A helical minibinder against a methyltransferase DNA-binding domain

The starting design was a 94-residue minibinder that laid its first two helices against a helix and nearby loops of the target, a methylated-DNA-[protein]-cysteine S-methyltransferase DNA binding domain-containing protein from Bacillota.

Target sequence: MNAFTKNAVEIIQSIPEGKVMTYGQIAALAGSPRGARQVVRILHSMSRKYKLCWHRVVSAQGKISIKDEEGYRLQIMLLQDEGVVVTNDGYVDLQQYGA

Starting binder: MSEKEKEDMKEIMMNLAKYFIKELIDAEDKEEAKEEIEDFIEDARDLGADVEALEEARDVIAEKIEDEEVPEEKKEFLKLFKEMLEDYIKEVAN

Predicted structure:
């Protein structure tokens, strides 16, 4: 596992309950500001194995961007269980909930 | 690599292949498909994927090529994926 991937995994594992991070934020902290697409791929390939807090990751605008309807609703439910407000349009306030 | 690390890499590569299969089915043309395949290979190289894990990914792709629900025009992209991955496996095995 290369350094970027190891760093991204550790960052995602450590997102506090009730907080979110963006794909781009994780990529920048992991060492490659242009690596947001790779963070998406890490989440798809490694979340189950490394028990990643995938539900705490949102887009740059705070939007829940999962296309799969079941996954979309699950992410909202998990965030709401942690006290994070999600708007009807699927947005999280990054000023209030951003880690 | 330990046996656990080999099993982990197999799972990672299988899931990564499934992700890129979806991207290829959504690709508009062969040029876009090729760029996605190159991204998969770069990810596999960066992860240090071993031959057995790459072969698991290849098998996932091969099974999807036989899926009757995949449009024939998109199967061409999956066949390209399998061919480029097989070339990469040869590179790693040497």
């Amino acid at each position: 596992m290369n350094a970027f991937t190891k760093n991204a995994v550790e960052i995602i594992q450590s997102i506090p309950e009730g907080k979110v991070m963006t794909y781009g934020q994780i990529a920048a902290l992991a060492g490659s500001p242009r690596g947001a697409r790779q963070v998406v791929r890490i989440l798809h390939s490694m979340s189950r194995k490394y028990k990643l807090c995938w539900h705490r990751v949102v887009s740059a605008q705070g939007k829940i961007s999962i296309k799969d309807e079941e996954g979309y609703r699950l992410q909202i439910m998990l965030l709401q269980d942690e006290g994070v407000v999600v708007t009807n349009d699927g947005y999280v306030d990054l000023q209030q909930y951003g880690a | 690599m330990s046996e656990k690390e080999k099993e982990d890499m197999k799972e990672i590569m299988m899931n990564l292949a499934k992700y890129f299969i979806k991207e290829l089915i959504d690709a508009e043309d062969k040029e876009e498909a090729k760029e996605e395949i190159e991204d998969f290979i770069e990810d596999a190289r960066d992860l240090g994927a071993d031959v057995e894990a790459l072969e698991e990914a290849r098998d996932v792709i091969a099974e999807k090529i036989e899926d009757e629900e995949v449009p024939e025009e998109k199967k061409e992209f999956l066949k390209l994926f399998k061919e480029m991955l097989e070339d990469y496996i040869k590179e790693v095995a040497n």

On binder helix 1, Ile12, Asn15, Leu16, Tyr19 and Phe20 covered the target between Val40 and Met46, while Asp8 paired with target Lys49. On helix 2, Glu36 and Asp39 formed salt bridges with target Arg37, Asp43 paired with target Arg41, and Leu47 rested on target Met46.

All structures and effects on binding came from computational prediction, not measurement. Each mutant was made from, and compared with, the best design so far, called the parent.

Versus the parent, leucine 16 to aspartate with leucine 47 to alanine was predicted to bind worse. Leu16 had lain against target Arg41 and Ser45, and Leu47 against Met46. The mutant could not be placed confidently on the target. Lost hydrophobic packing was a plausible cause, though neither replacement was tested alone.

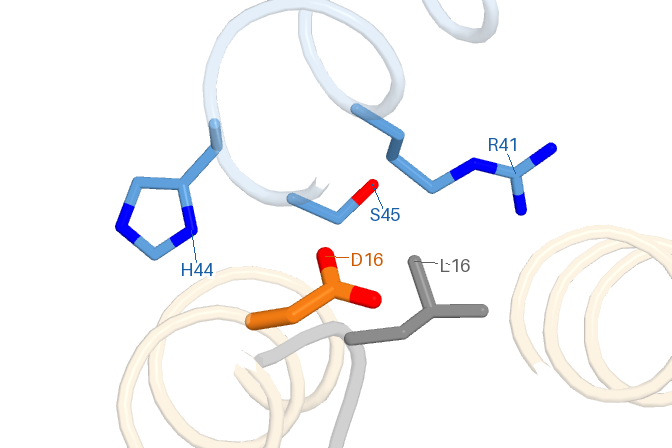
Leucine 16 to aspartate near target Arg41, His44 and Ser45, with the old side chain gray, the new one orange and target residues blue. The close-ups each come from a single predicted structure, whose polar contacts are dashed; only those that persist from model to model count as bonds in the text.

In the tyrosine 19 to isoleucine mutant, predicted recognition of the target was poorer. The ring had spanned target Val40, Arg41 and His44, and no reliable pose emerged without it. A shorter, branched side chain probably could not cover that surface.

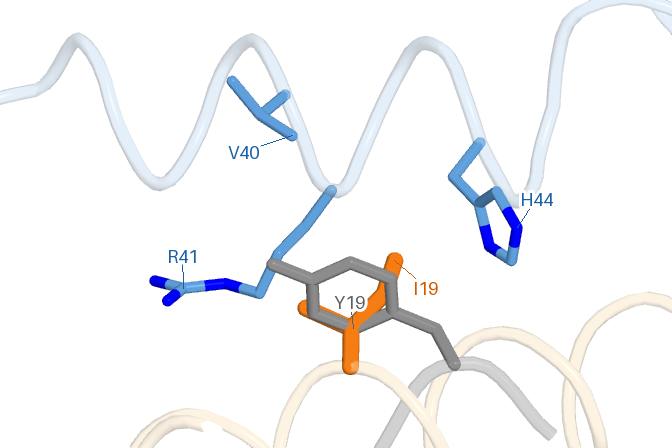
Tyrosine 19 to isoleucine beside target Val40, Arg41 and His44.

The mutant combining glutamate 11 to isoleucine and isoleucine 12 to tyrosine was modelled as engaging the target less strongly than the parent did. Glu11 had grazed target Arg48 and Lys49, and Ile12 had sat against Met46. The new arrangement was uncertain; either lost charge attraction or crowding by the ring could have contributed.

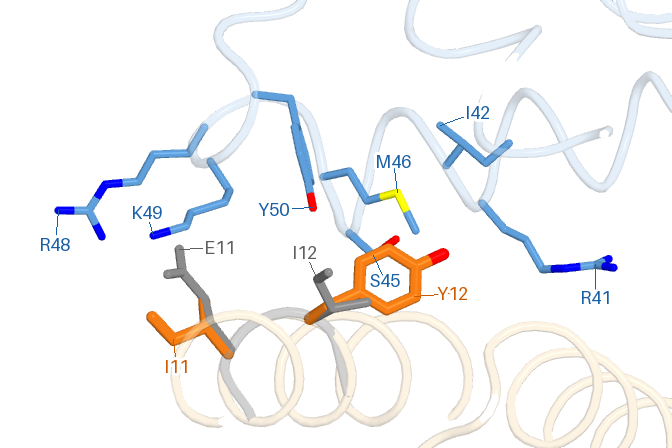
Glutamate 11 to isoleucine and isoleucine 12 to tyrosine, laid onto the parent's pose, with target Arg41, Met46, Arg48, Lys49 and neighbours.

Changing leucine 16 to isoleucine and aspartate 46 to lysine left a weaker predicted binder, with no dependable pose. Isoleucine branches closer to the backbone and may have fitted target Arg41 and Ser45 less well. Asp46 had only brushed target Met1, Asn2 and Gln38, but lysine added positive charge opposite a basic surface. The two effects could not be separated.

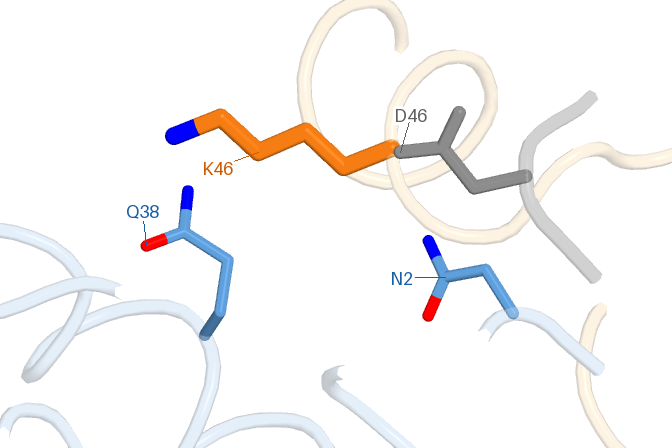
Aspartate 46 to lysine near target Asn2 and Gln38.

Compared with the parent, phenylalanine 20 to arginine with aspartate 46 to asparagine was expected to bind worse, and its placement was unresolved. Phe20 had packed against target Arg41, which an arginine might repel. Neutralizing the lightly engaged Asp46 may also have mattered.

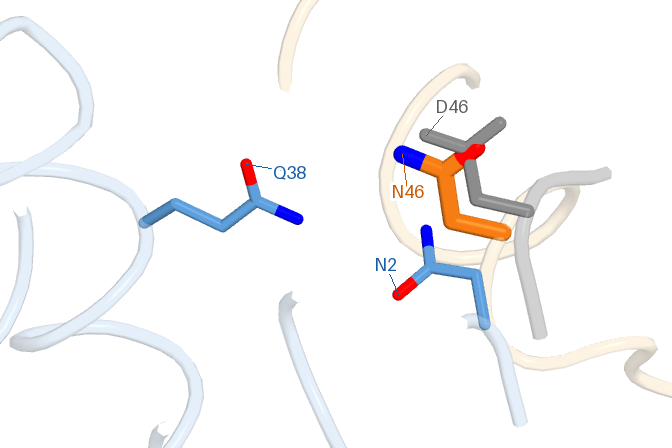
Aspartate 46 to asparagine near target Asn2 and Gln38.

With glutamate 11 to aspartate and aspartate 39 to tyrosine, computed recognition was poorer. One replacement shortened the reach toward target Arg48 and Lys49, and the other removed a salt-bridge partner of Arg37. Weaker charge pairing seemed likely, but there was no trustworthy pose to confirm it. The starting design remained the parent.

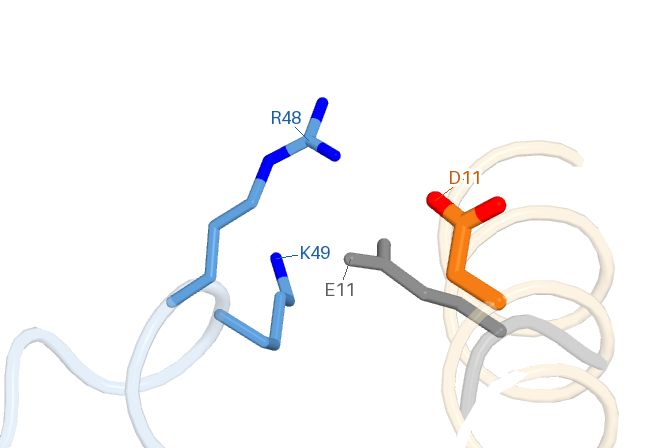
Glutamate 11 to aspartate beside target Arg48 and Lys49.

The mutant carrying methionine 13 to leucine and lysine 22 to arginine was predicted to engage the target more strongly than the parent did. Neither original residue had made steady target contact, nor did Leu13, but Arg22 hydrogen-bonded to target His44. Arginine's longer reach may have helped, although the gain belonged to the pair. Both replacements were carried forward.

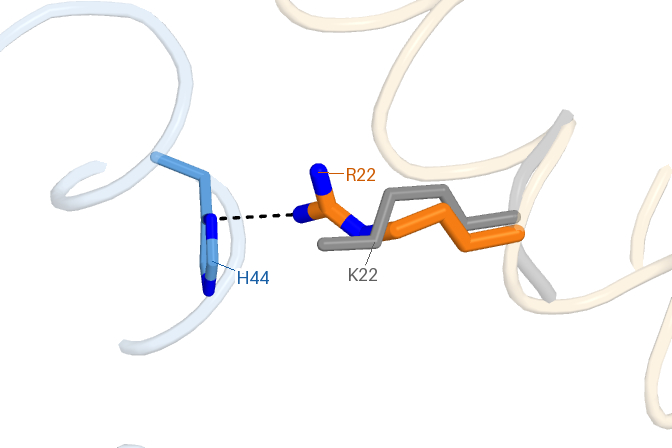
Lysine 22 to arginine beside target His44.

Changing tyrosine 19 to glutamine and aspartate 43 to asparagine left a far weaker predicted binder that could not be positioned reliably. It lacked both the ring over target Val40, Arg41 and His44 and the charge that had paired with Arg41. Either loss could have been costly.

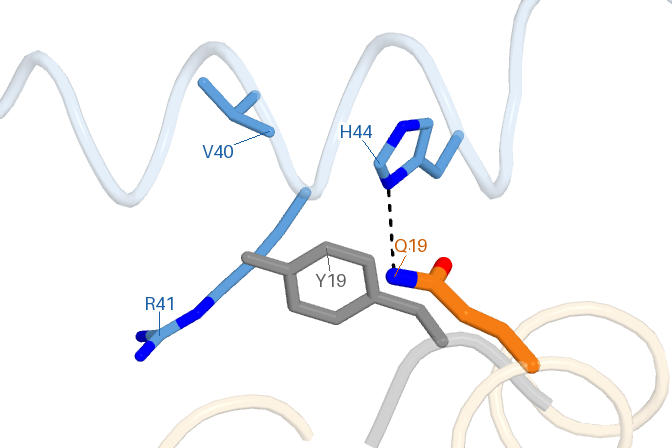
Tyrosine 19 to glutamine near target Val40, Arg41 and His44.

Versus the same parent, tyrosine 19 to glutamine alone was predicted to bind far worse, again without a settled pose. This replacement therefore sufficed for a large loss even with Asp43 intact. Together with the isoleucine result, it suggested that target Val40, Arg41 and His44 favored a broad aromatic face.

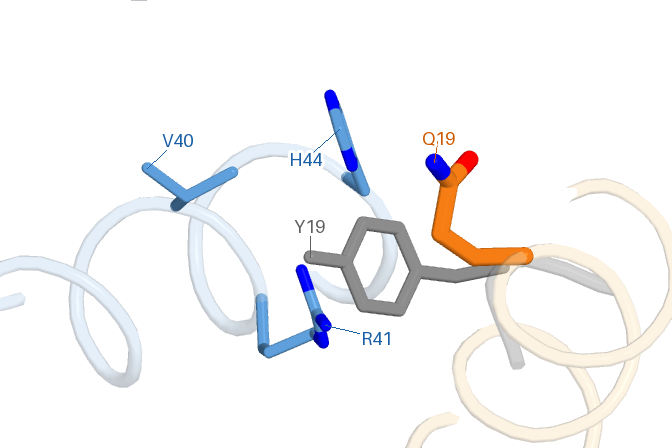
Tyrosine 19 to glutamine, with target Val40, Arg41 and His44.

In the isoleucine 37 to valine mutant, modelled recognition was better. Neither side chain at this helix 2 position touched the target steadily. Elsewhere, binder Asn15 recovered a hydrogen bond to the backbone of target Ser45, also seen in the starting design. A shift in helix packing was possible, but contacts at position 37 did not explain the gain. This mutant became the parent.

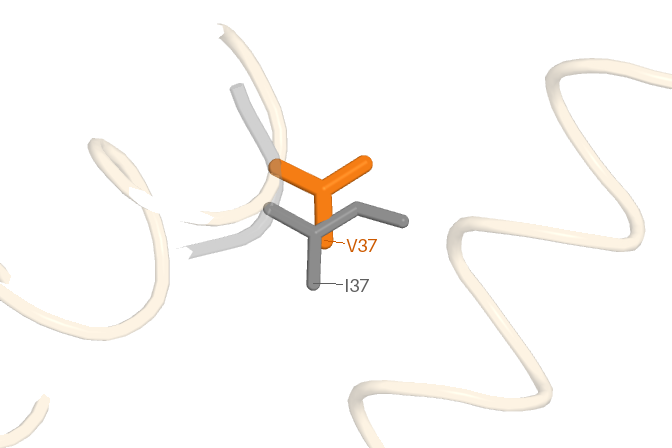
Isoleucine 37 to valine, with no target residue close enough to draw.

The leucine 47 to tyrosine mutant was computed to engage the target far more strongly than the parent did. In that parent, Leu47 no longer made steady contact, whereas Tyr47 nestled against target Thr5, Ile42 and Met46. The larger ring probably reached a mostly nonpolar patch that leucine could not fill. Binder Asp46 also gained a backbone-to-backbone hydrogen bond with target Asn2, while Asn15 lost its bond to Ser45. Tyr47 was kept.

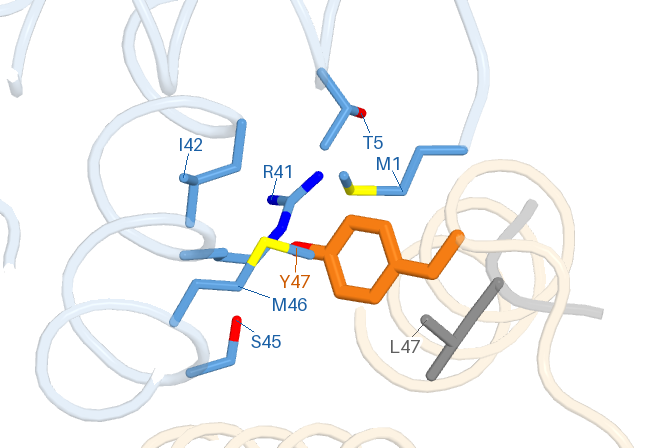
Leucine 47 to tyrosine among target Met1, Thr5, Arg41, Ile42, Ser45 and Met46.

Changing tyrosine 47 to isoleucine left a weaker predicted binder. Ile47 only skimmed target Met46. Binder Asp46 traded its backbone-to-backbone bond for other hydrogen bonds to target Asn2 and Thr5, and Asn15 regained its bond to Ser45. These apparently did not make up for the ring's packing, so the parent retained tyrosine.

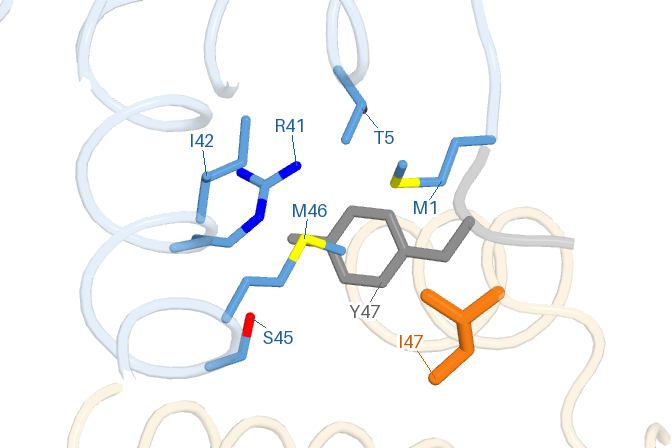
Tyrosine 47 to isoleucine among target Met1, Thr5, Arg41, Ile42, Ser45 and Met46.

Against the parent, asparagine 15 to tryptophan was predicted to bind far worse. Asn15 had fitted against target Ser45, and the mutant found no convincing placement. The bulky indole probably had too little room between the two helices.

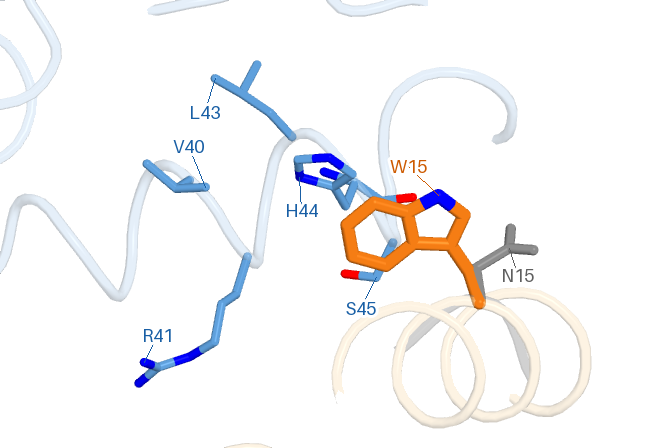
Asparagine 15 to tryptophan, laid onto the parent's pose, with target Val40, Arg41, Leu43, His44 and Ser45.

In the aspartate 46 to glutamate mutant, predicted recognition was poorer. Glu46 preserved the packing and backbone bond with target Asn2 but gave up a further hydrogen bond to that residue, bonding to target Gln38 instead. Since the charge was unchanged, the shorter aspartate seemed the better geometric fit.

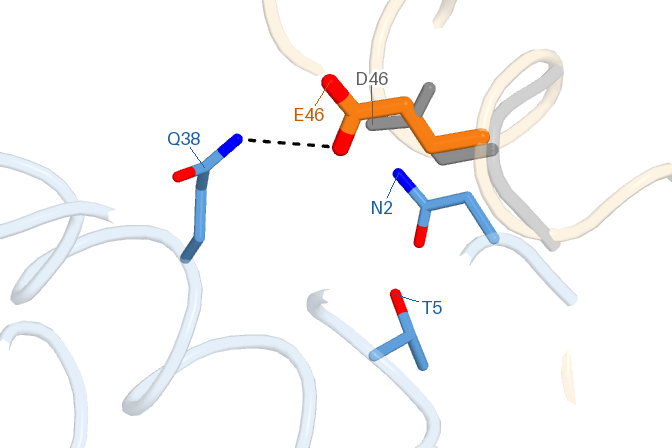
Aspartate 46 to glutamate near target Asn2, Thr5 and Gln38.

The glutamate 23 to glutamine mutant was expected to engage the target about as strongly as the parent did. Glu23, on helix 1, had made only glancing contact with target Lys67, and Gln23 made no lasting contact. There was apparently little to lose, and the parent stayed unchanged.

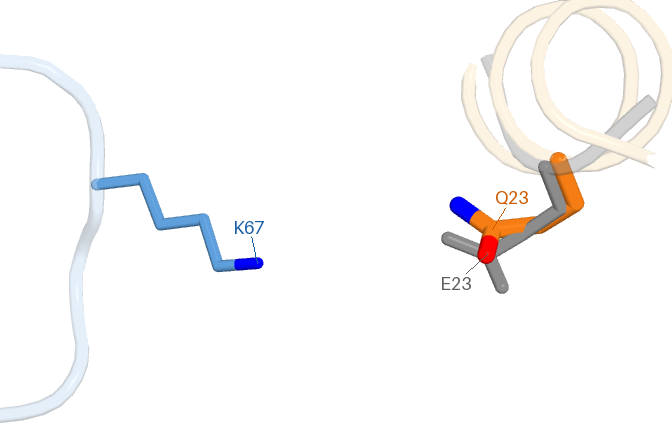
Glutamate 23 to glutamine near target Lys67.

Changing glutamate 36 to serine left a roughly equally good binder in the prediction. The salt bridge to target Arg37 disappeared, and Ser36 formed nothing steady in its place. Salt bridges open to water often contribute little, which may have applied here. The replacement was not kept.

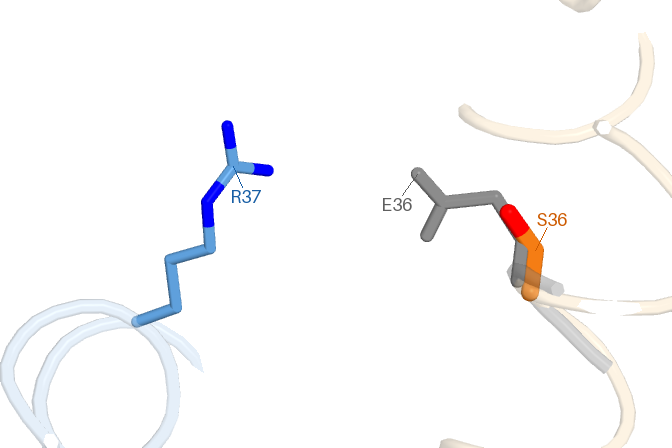
Glutamate 36 to serine near target Arg37.

The best design combined methionine 13 to leucine, lysine 22 to arginine, isoleucine 37 to valine and leucine 47 to tyrosine. It had a confidently modelled interface and was predicted to bind far better than the starting design.

Final binder: MSEKEKEDMKEILMNLAKYFIRELIDAEDKEEAKEEVEDFIEDARDYGADVEALEEARDVIAEKIEDEEVPEEKKEFLKLFKEMLEDYIKEVAN

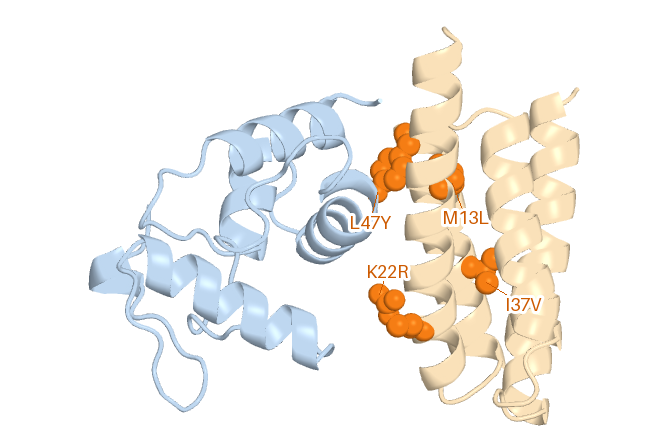
The whole final complex, with the target pale blue, the binder pale orange and side chains that differ from the start as orange spheres.

For this target, the predictions favored two aromatic anchors on the binder: Tyr19 across target Val40, Arg41 and His44, and Tyr47 against target Thr5, Ile42 and Met46. They also favored a compact Asn15 against target Ser45 and a short Asp46 beside target Asn2. Binder Ile12, Leu16 and Phe20 supplied hydrophobic packing, although each was replaced only as part of a pair. Leu13, Arg22 and Val37 came with gains but made no steady target contact in the final model.

Acidic binder residues complemented the basic surface, with Asp39 and Asp43 finally pairing with target Arg41, Asp8 with Lys49, Glu11 with Arg48 and Asp26 with Lys67. The charges at binder positions 23 and 36 each appeared dispensable. The predictions argued against giving up either tyrosine ring, adding bulk at position 15 or lengthening Asp46 and, less certainly, against putting charges into the hydrophobic contacts.